# Editing a nanobody against a LysR family regulator

The target is a LysR family transcriptional regulator from Pseudomonadota, possibly just one domain of it.

Target sequence: MPASRIPSLNWLRVFEAAAQTESFARAAERLNMSAAAVSQQIKALESHLGRELFTREAKRVVLTEVGRSFLPAVQQSLYSVETTAAALFGTR

Starting nanobody, numbered sequentially rather than by an antibody scheme: QVQLQESGGGLVQAGGSLRLSCAASRSVINFLLDNWYRQPPGMQRELVATIDIAGKINYADSVKGRFTISRDRARNTVYLQMNSLKPEDTGVYYCNAIRYDFVTGEEYDYWGQGTQVTVSS

Computed backbone of the complex, before any changes:
Amino acid sequence: MPASRIPSLNWLRVFEAAAQTESFARAAERLNMSAAAVSQQIKALESHLGRELFTREAKRVVLTEVGRSFLPAVQQSLYSVETTAAALFGTR
Amino acid sequence: QVQLQESGGGLVQAGGSLRLSCAASRSVINFLLDNWYRQPPGMQRELVATIDIAGKINYADSVKGRFTISRDRARNTVYLQMNSLKPEDTGVYYCNAIRYDFVTGEEYDYWGQGTQVTVSS
């Protein structure tokens, strides 16, 4: 088996926000990032995975079928890390 | 603003089946947790079934083996298939969903208005 293919956690956070808003600009606003940075990090994630996660439809960004299938795993992982850290380190 | 709307309730004879649906009115991509509750006449609301974001399912003992929760992510809809219905299953059924905002870390709790299920003997 090749080495781990786990992407950067920051890329996954950006992916989730972009999926939720269906807009790189809106994701950027929520994350306090530039729209260019969001686009670049999504492209980096897609390059890392070897598949596109978004496409443009009717002037909005939408998940590909692969992106839709990947999103629940991303959300579960982010939630697990965030809530476990809060429980263990009192960051709530 | 997310709104949940139940459908599929009604009157059915004991031994019959019903399928409840809970559709979200606005796009929220994947709830952390989707629940079905019921409130029997003159009783407190009780949890019936739950499905989390990972697909882990739990049922109340009183419905286990008869009820099945499922989810269609593309339609933003959660279902409760109710088989072998009994008069004690009579009540108002509510869907409930928990959204987690991955940017702020805040949780939001949404409830439907309820749908009546009546099981006659």

Every structure here was computed, and every binding outcome was inferred from those models without any measurement.

## L32→M

Our first mutant carried L32→M in the nanobody's CDR1, where the leucine rested against the target's Y79. Predicted affinity increased, and this became the running best. Methionine touched the same tyrosine, so the gain may have come from a flexible, unbranched chain fitting the ring more comfortably.

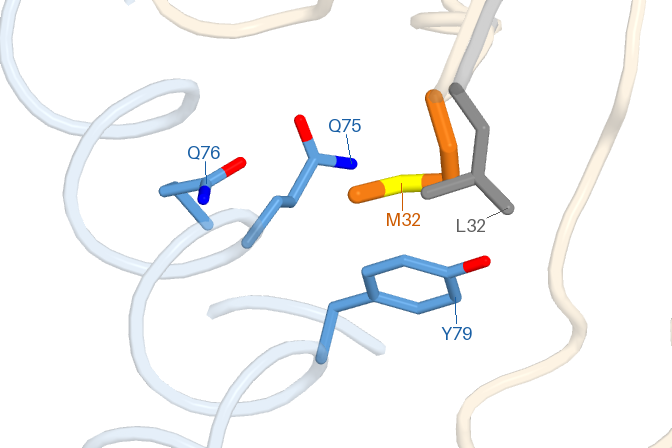
L32→M near the target's Q75, Q76 and Y79, with the old side chain in gray, the new one in orange and target residues in blue. Dashes in these pictures mark polar contacts in a single prediction; the description keeps to bonds found in a majority of the models.

## D101→L and E107→N

Next came two acidic residues in CDR3. D101 formed a salt bridge with the target's R30, while E107 lay against its Y79 and hydrogen-bonded to it. Together, D101→L and E107→N were predicted to impair binding severely, and we kept neither.

The mutant could not be placed reliably on the target. Leucine cannot pair with arginine's charge, and asparagine has less reach than glutamate, so either edit might have been responsible.

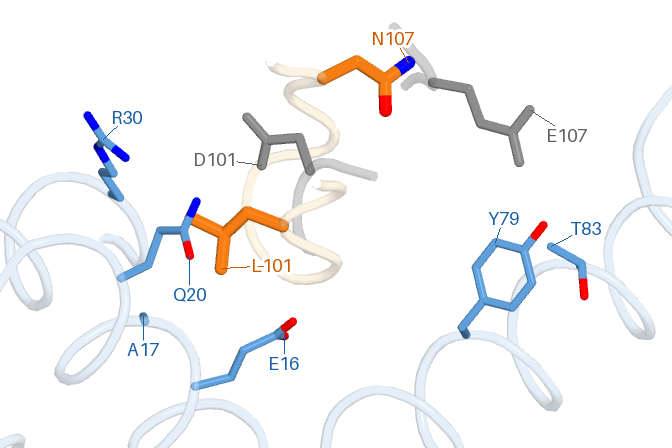
D101→L and E107→N, with target residues including R30 and Y79.

## N30→T, M32→L and G105→S

In CDR1, N30 hydrogen-bonded to the target's Q75 and M32 touched its Y79. G105, in CDR3, had no consistent partner. With N30→T, M32→L and G105→S, predicted affinity fell sharply, leaving the running best unchanged.

Yet threonine and leucine preserved the old contacts, and serine added a hydrogen bond to the target's E82. Undoing the methionine probably cost something, but the contacts did not explain so large a drop.

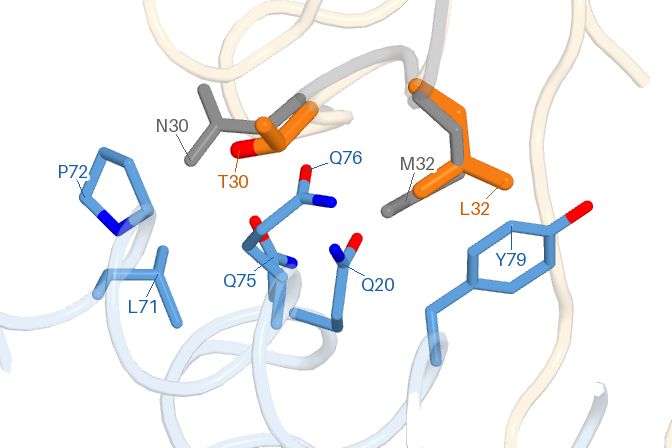
N30→T and M32→L, with target residues including Q75 and Y79.

## Y100→Q

Y100, in CDR3, leaned on the target's Y79 and E82 and hydrogen-bonded to the glutamate. The single edit Y100→Q brought a large decrease in predicted affinity and was discarded.

No trustworthy binding arrangement emerged. Glutamine can still donate a hydrogen bond, which suggests that the flat ring of tyrosine supplied something a flexible amide could not.

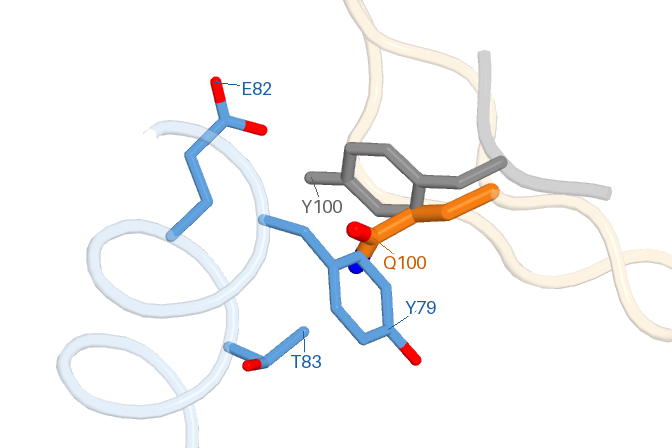
Y100→Q, overlaid on the earlier design's pose, near the target's Y79, E82 and T83.

## I29→V, D101→S and V103→A

This mutant shortened three side chains through I29→V, D101→S and V103→A. I29, in CDR1, only grazed the target's Q20. In CDR3, D101 paired with the target's R30 and V103 nestled against that same arginine. The combination was predicted to impair binding greatly, so the running best stood.

The model left the nanobody's position uncertain. Removing both a countercharge and some nonpolar surface beside R30 was a plausible cause, though I29→V could have contributed.

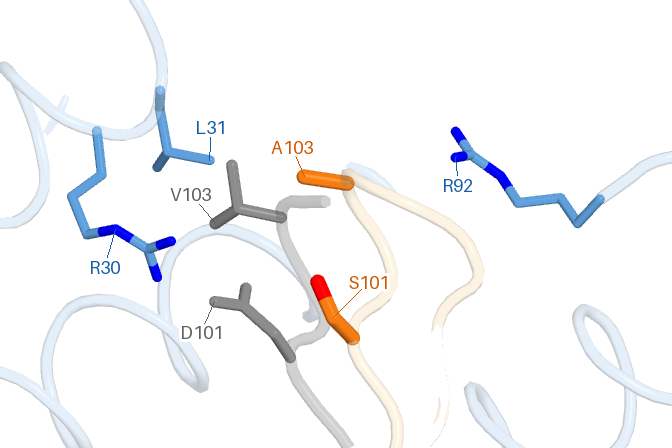
V103→A and D101→S, overlaid on the earlier design's pose, near the target's R30, L31 and R92.

## Y100→H and G105→S

Here Y100→H was paired with G105→S, both in CDR3. The tyrosine touched the target's Y79 and E82, hydrogen-bonding to the latter, while the glycine had no regular contact. Predicted affinity rose, and both edits joined M32 in the running best.

Histidine retained the tyrosine's contacts, and serine offered E82 another hydrogen bond. Unlike glutamine, histidine combines a donor with an aromatic ring, which may be why it fitted. We could not divide the credit between the edits.

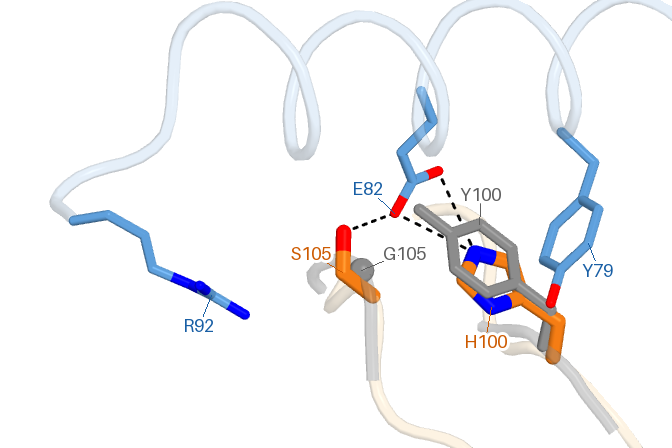
Y100→H and G105→S near the target's Y79, E82 and R92.

## N30→T and M32→L

The CDR1 pair N30→T and M32→L returned, now with H100 and S105 in place. As before, N30 hydrogen-bonded to the target's Q75 and M32 met its Y79. The edits were predicted to impair binding and were left behind.

Both new residues kept those contacts, while the nanobody's I53 traded the target's P72 for Q75. The loss agreed with the earlier preference for methionine over leucine, leaving the threonine's own effect unknown.

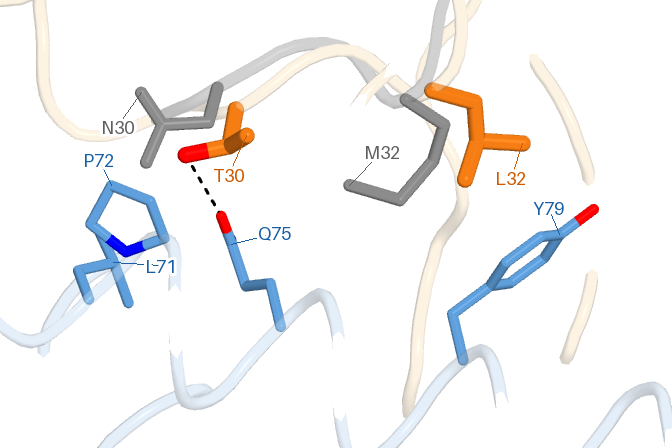
N30→T and M32→L near the target's L71, P72, Q75 and Y79.

## I57→T

I57, in CDR2, had no lasting contact with the target. After I57→T, predicted affinity was essentially unchanged, and the running best kept its isoleucine. Threonine found no partner either, so the added polarity probably lay too far from the interface to matter.

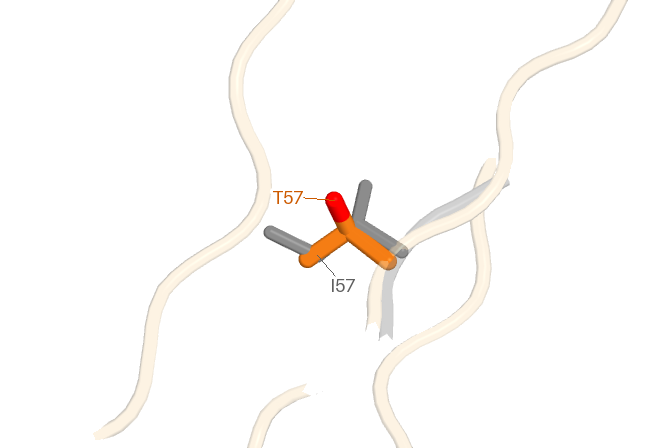
I57→T, with no target residue near enough to be drawn.

## M32→Y and F102→V

F102, in CDR3, sat among the target's E16, Q75, L78 and Y79, and M32 approached Y79 from CDR1. Combining M32→Y with F102→V caused a steep decrease in predicted affinity. Neither was carried forward.

There was no dependable model of the complex. Valine might have left much of the phenyl ring's space empty, or the new tyrosine might have crowded Y79.

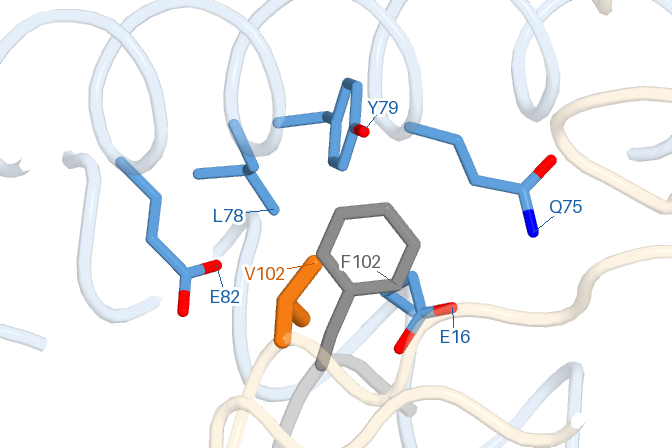
F102→V among the target's E16, Q75, L78, Y79 and E82.

## M32→P

On its own, M32→P replaced the CDR1 methionine that lay against the target's Y79. This was predicted to impair binding badly, and methionine stayed.

Proline made no sustained contact, and the nanobody's I53 again shifted from the target's P72 to Q75. Proline is short, lacks a backbone NH and restricts the chain, so it probably failed to reach Y79 and may also have reshaped the loop.

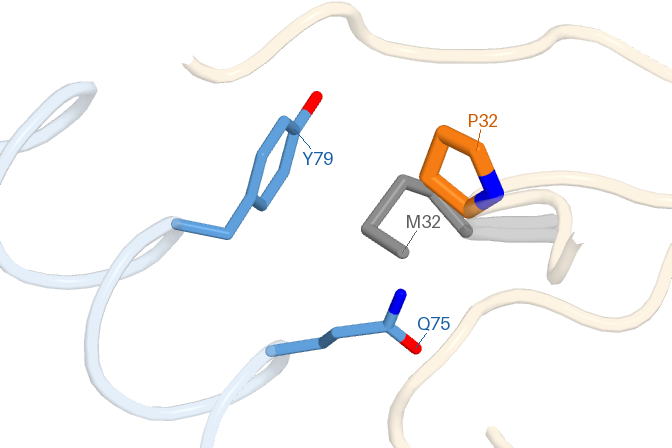
M32→P near the target's Q75 and Y79.

## D101→R and F102→M

We then came to D101→R and F102→M, neighbours in CDR3. The aspartate paired with the target's R30, and the phenylalanine touched its E16, Q75, L78 and Y79. Predicted affinity dropped a long way, so the running best held.

The prediction did not settle on a credible pose. Arginine would bring a positive charge toward R30, and methionine would give up the flat ring. Either could have been costly.

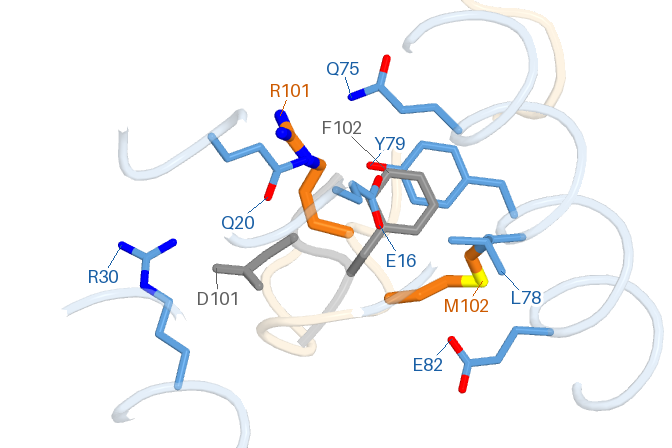
F102→M and D101→R, with target residues including E16, R30, L78 and Y79.

## D34→E, D52→N and I53→V

This mutant combined D34→E in CDR1 with D52→N and I53→V in CDR2. Neither aspartate had a steady partner, while I53 rested on the target's P72 and Q76. The set was predicted to improve binding, and all three edits entered the running best.

N52 hydrogen-bonded to the target's Q76, V53 touched Q75 as well as P72 and Q76, and E34 still made no regular contact. Nearby, the nanobody's M32 gained contact with Q75. Its N30 lost packing against Q75 but kept the hydrogen bond, and framework R73 left P72. An amide partner for Q76 and a smaller neighbour may have let CDR2 sit better, though no edit was tested alone.

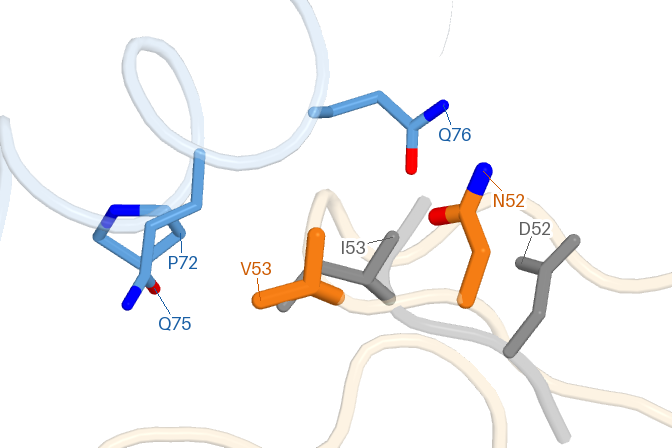
I53→V and D52→N near the target's P72, Q75 and Q76.

## I29→H, H100→N and V103→Y

By now, the backbone of I29 in CDR1 hydrogen-bonded to the target's Q20 and Q75. In CDR3, H100 touched the target's Y79 and bonded to E82, while V103 lay against R30. With I29→H, H100→N and V103→Y, predicted affinity decreased greatly, and we retained none of them.

The binding arrangement became uncertain. Losing the ring at position 100 echoed Y100→Q, but the bulkier residues at 29 and 103 were also possible causes.

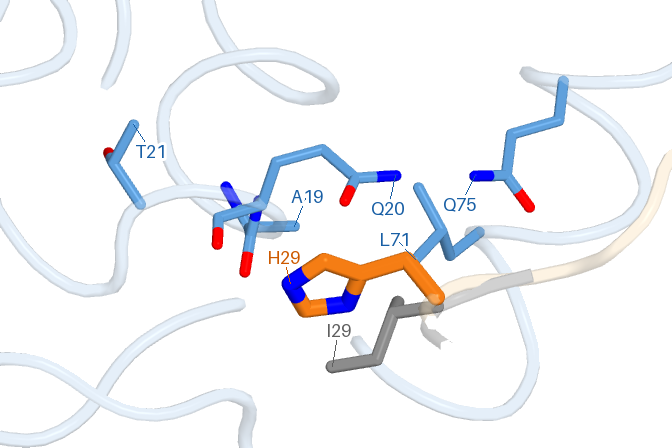
I29→H, overlaid on the earlier design's pose, with target residues including Q20, L71 and Q75.

## D101→W and F102→H

D101→W and F102→H revisited the CDR3 residues that paired with the target's R30 and sat among its E16, Q75, L78 and Y79. They were predicted to impair binding heavily and were set aside.

Even so, new contacts appeared. Tryptophan touched the target's Q20, T21 and R30. Histidine kept the phenylalanine's neighbours and hydrogen-bonded to E16 and to the backbone of Q75 and Y79. However, the salt bridge disappeared, as did I29's backbone bonds and E107's packing against Y79. The additions apparently could not repay those losses, and burying a more polar ring may have added to the cost.

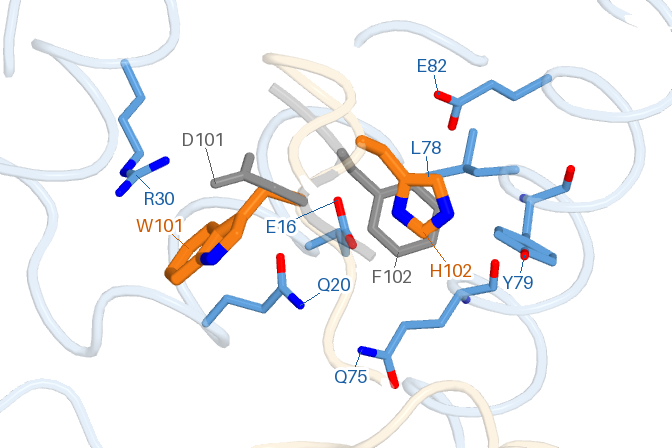
F102→H and D101→W, with target residues including E16, Q20, R30 and Y79.

## H100→R and S105→K

In CDR3, H100 and S105 both hydrogen-bonded to the target's E82, and H100 also touched Y79. The edits H100→R and S105→K gave each a positive charge. Predicted affinity decreased, and the running best remained.

Both residues formed salt bridges with E82, and arginine still touched Y79. But lysine also came close to the target's R13. Repulsion there, or the loss of histidine's compact ring, may have outweighed the new pairing.

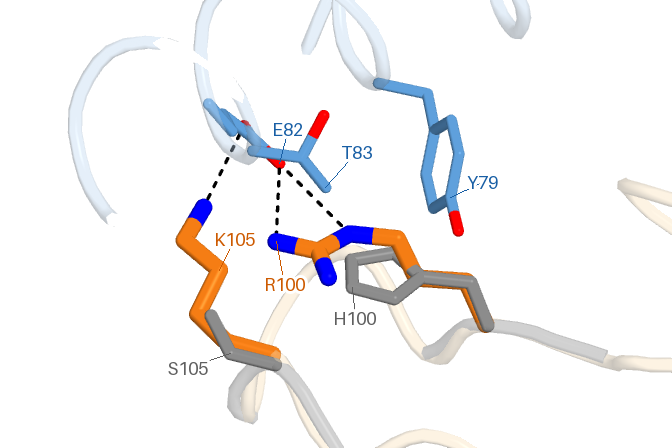
H100→R and S105→K near the target's Y79, E82 and T83.

## I29→T and V103→Q

I29→T and V103→Q made two nonpolar residues polar. I29, in CDR1, bonded through its backbone to the target's Q20 and Q75, and V103, in CDR3, leaned on R30. The pair was predicted to impair binding and was not adopted.

Glutamine hydrogen-bonded to the target's R30 and also touched L31. Threonine rested against Q20 but lost the backbone bonds, a reminder that a side chain may help position the main chain. That loss could explain the decrease, though the edits were not separated.

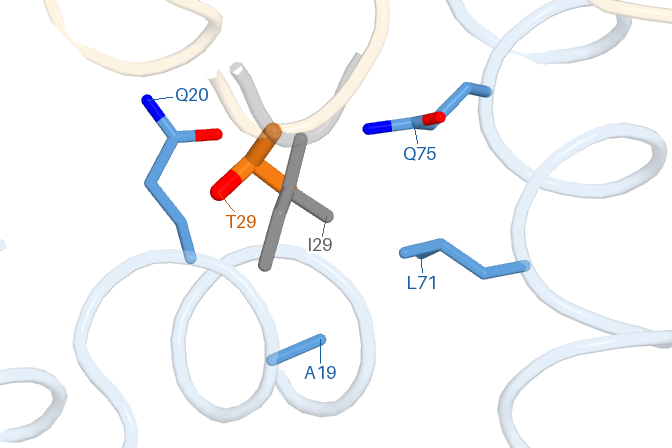
I29→T near the target's A19, Q20, L71 and Q75.

## F102→W and V103→L

F102→W and V103→L enlarged adjacent CDR3 residues, the first lying among the target's E16, Q75, L78 and Y79, the second against its R30. Predicted affinity suffered a large decrease, and the running best was kept.

Leucine additionally reached the target's L31, and the nanobody's N30 regained packing against Q75. Tryptophan, however, lost Y79, and E107 stopped lying against that tyrosine too. The extra bulk may have pushed the loop away from it.

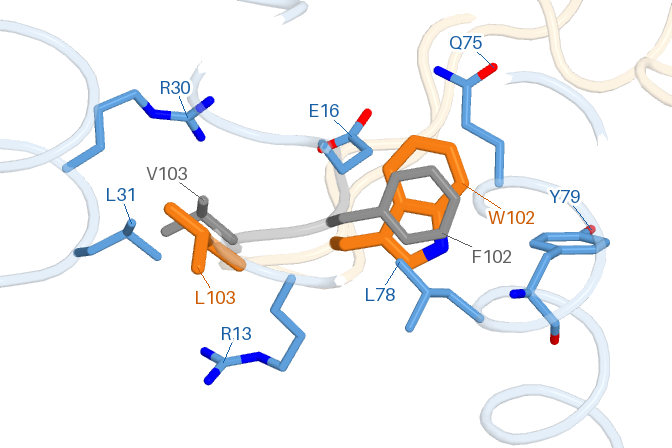
F102→W and V103→L, with target residues including E16, R30, L31 and Y79.

## What this target wants from a binder

The best design overall carried L32→M, D34→E, D52→N, I53→V, Y100→H and G105→S. Its modelled interface was confident, and its predicted affinity was far higher than that of the starting nanobody.

Its sequence: QVQLQESGGGLVQAGGSLRLSCAASRSVINFMLENWYRQPPGMQRELVATINVAGKINYADSVKGRFTISRDRARNTVYLQMNSLKPEDTGVYYCNAIRHDFVTSEEYDYWGQGTQVTVSS

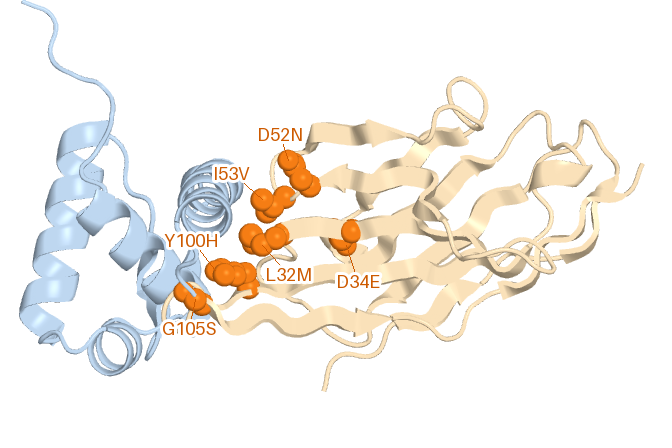
The whole final complex, with the target in pale blue, the nanobody in pale orange and side chains that differ from the start as orange spheres.

The predictions favored a close fit around the helical patch bearing the target's Q75 and Y79. On the nanobody, that meant flexible methionine at 32, phenylalanine at 102 reaching E16 and L78 as well, and glutamate at 107 bonding to Y79. They favored a hydrogen-bonding ring at 100 and serine at 105 facing the target's E82, and aspartate at 101 with a small nonpolar neighbour at 103 facing its R30.

Along the target's glutamines, the favored design used I29's backbone for Q20 and Q75, N30 for Q75, and N52 for Q76, with compact V53 and A54 alongside.

The predictions disfavored proline or leucine at 32, glutamine at 100, and the paired positive charges at 100 and 105. Every mutant that replaced D101 or F102 fared far worse, although each carried more than one edit, as did most of the evidence here. Extra contacts alone were a poor guide: the models favored adding polar partners while preserving the contacts with Y79 and the salt bridge to R30.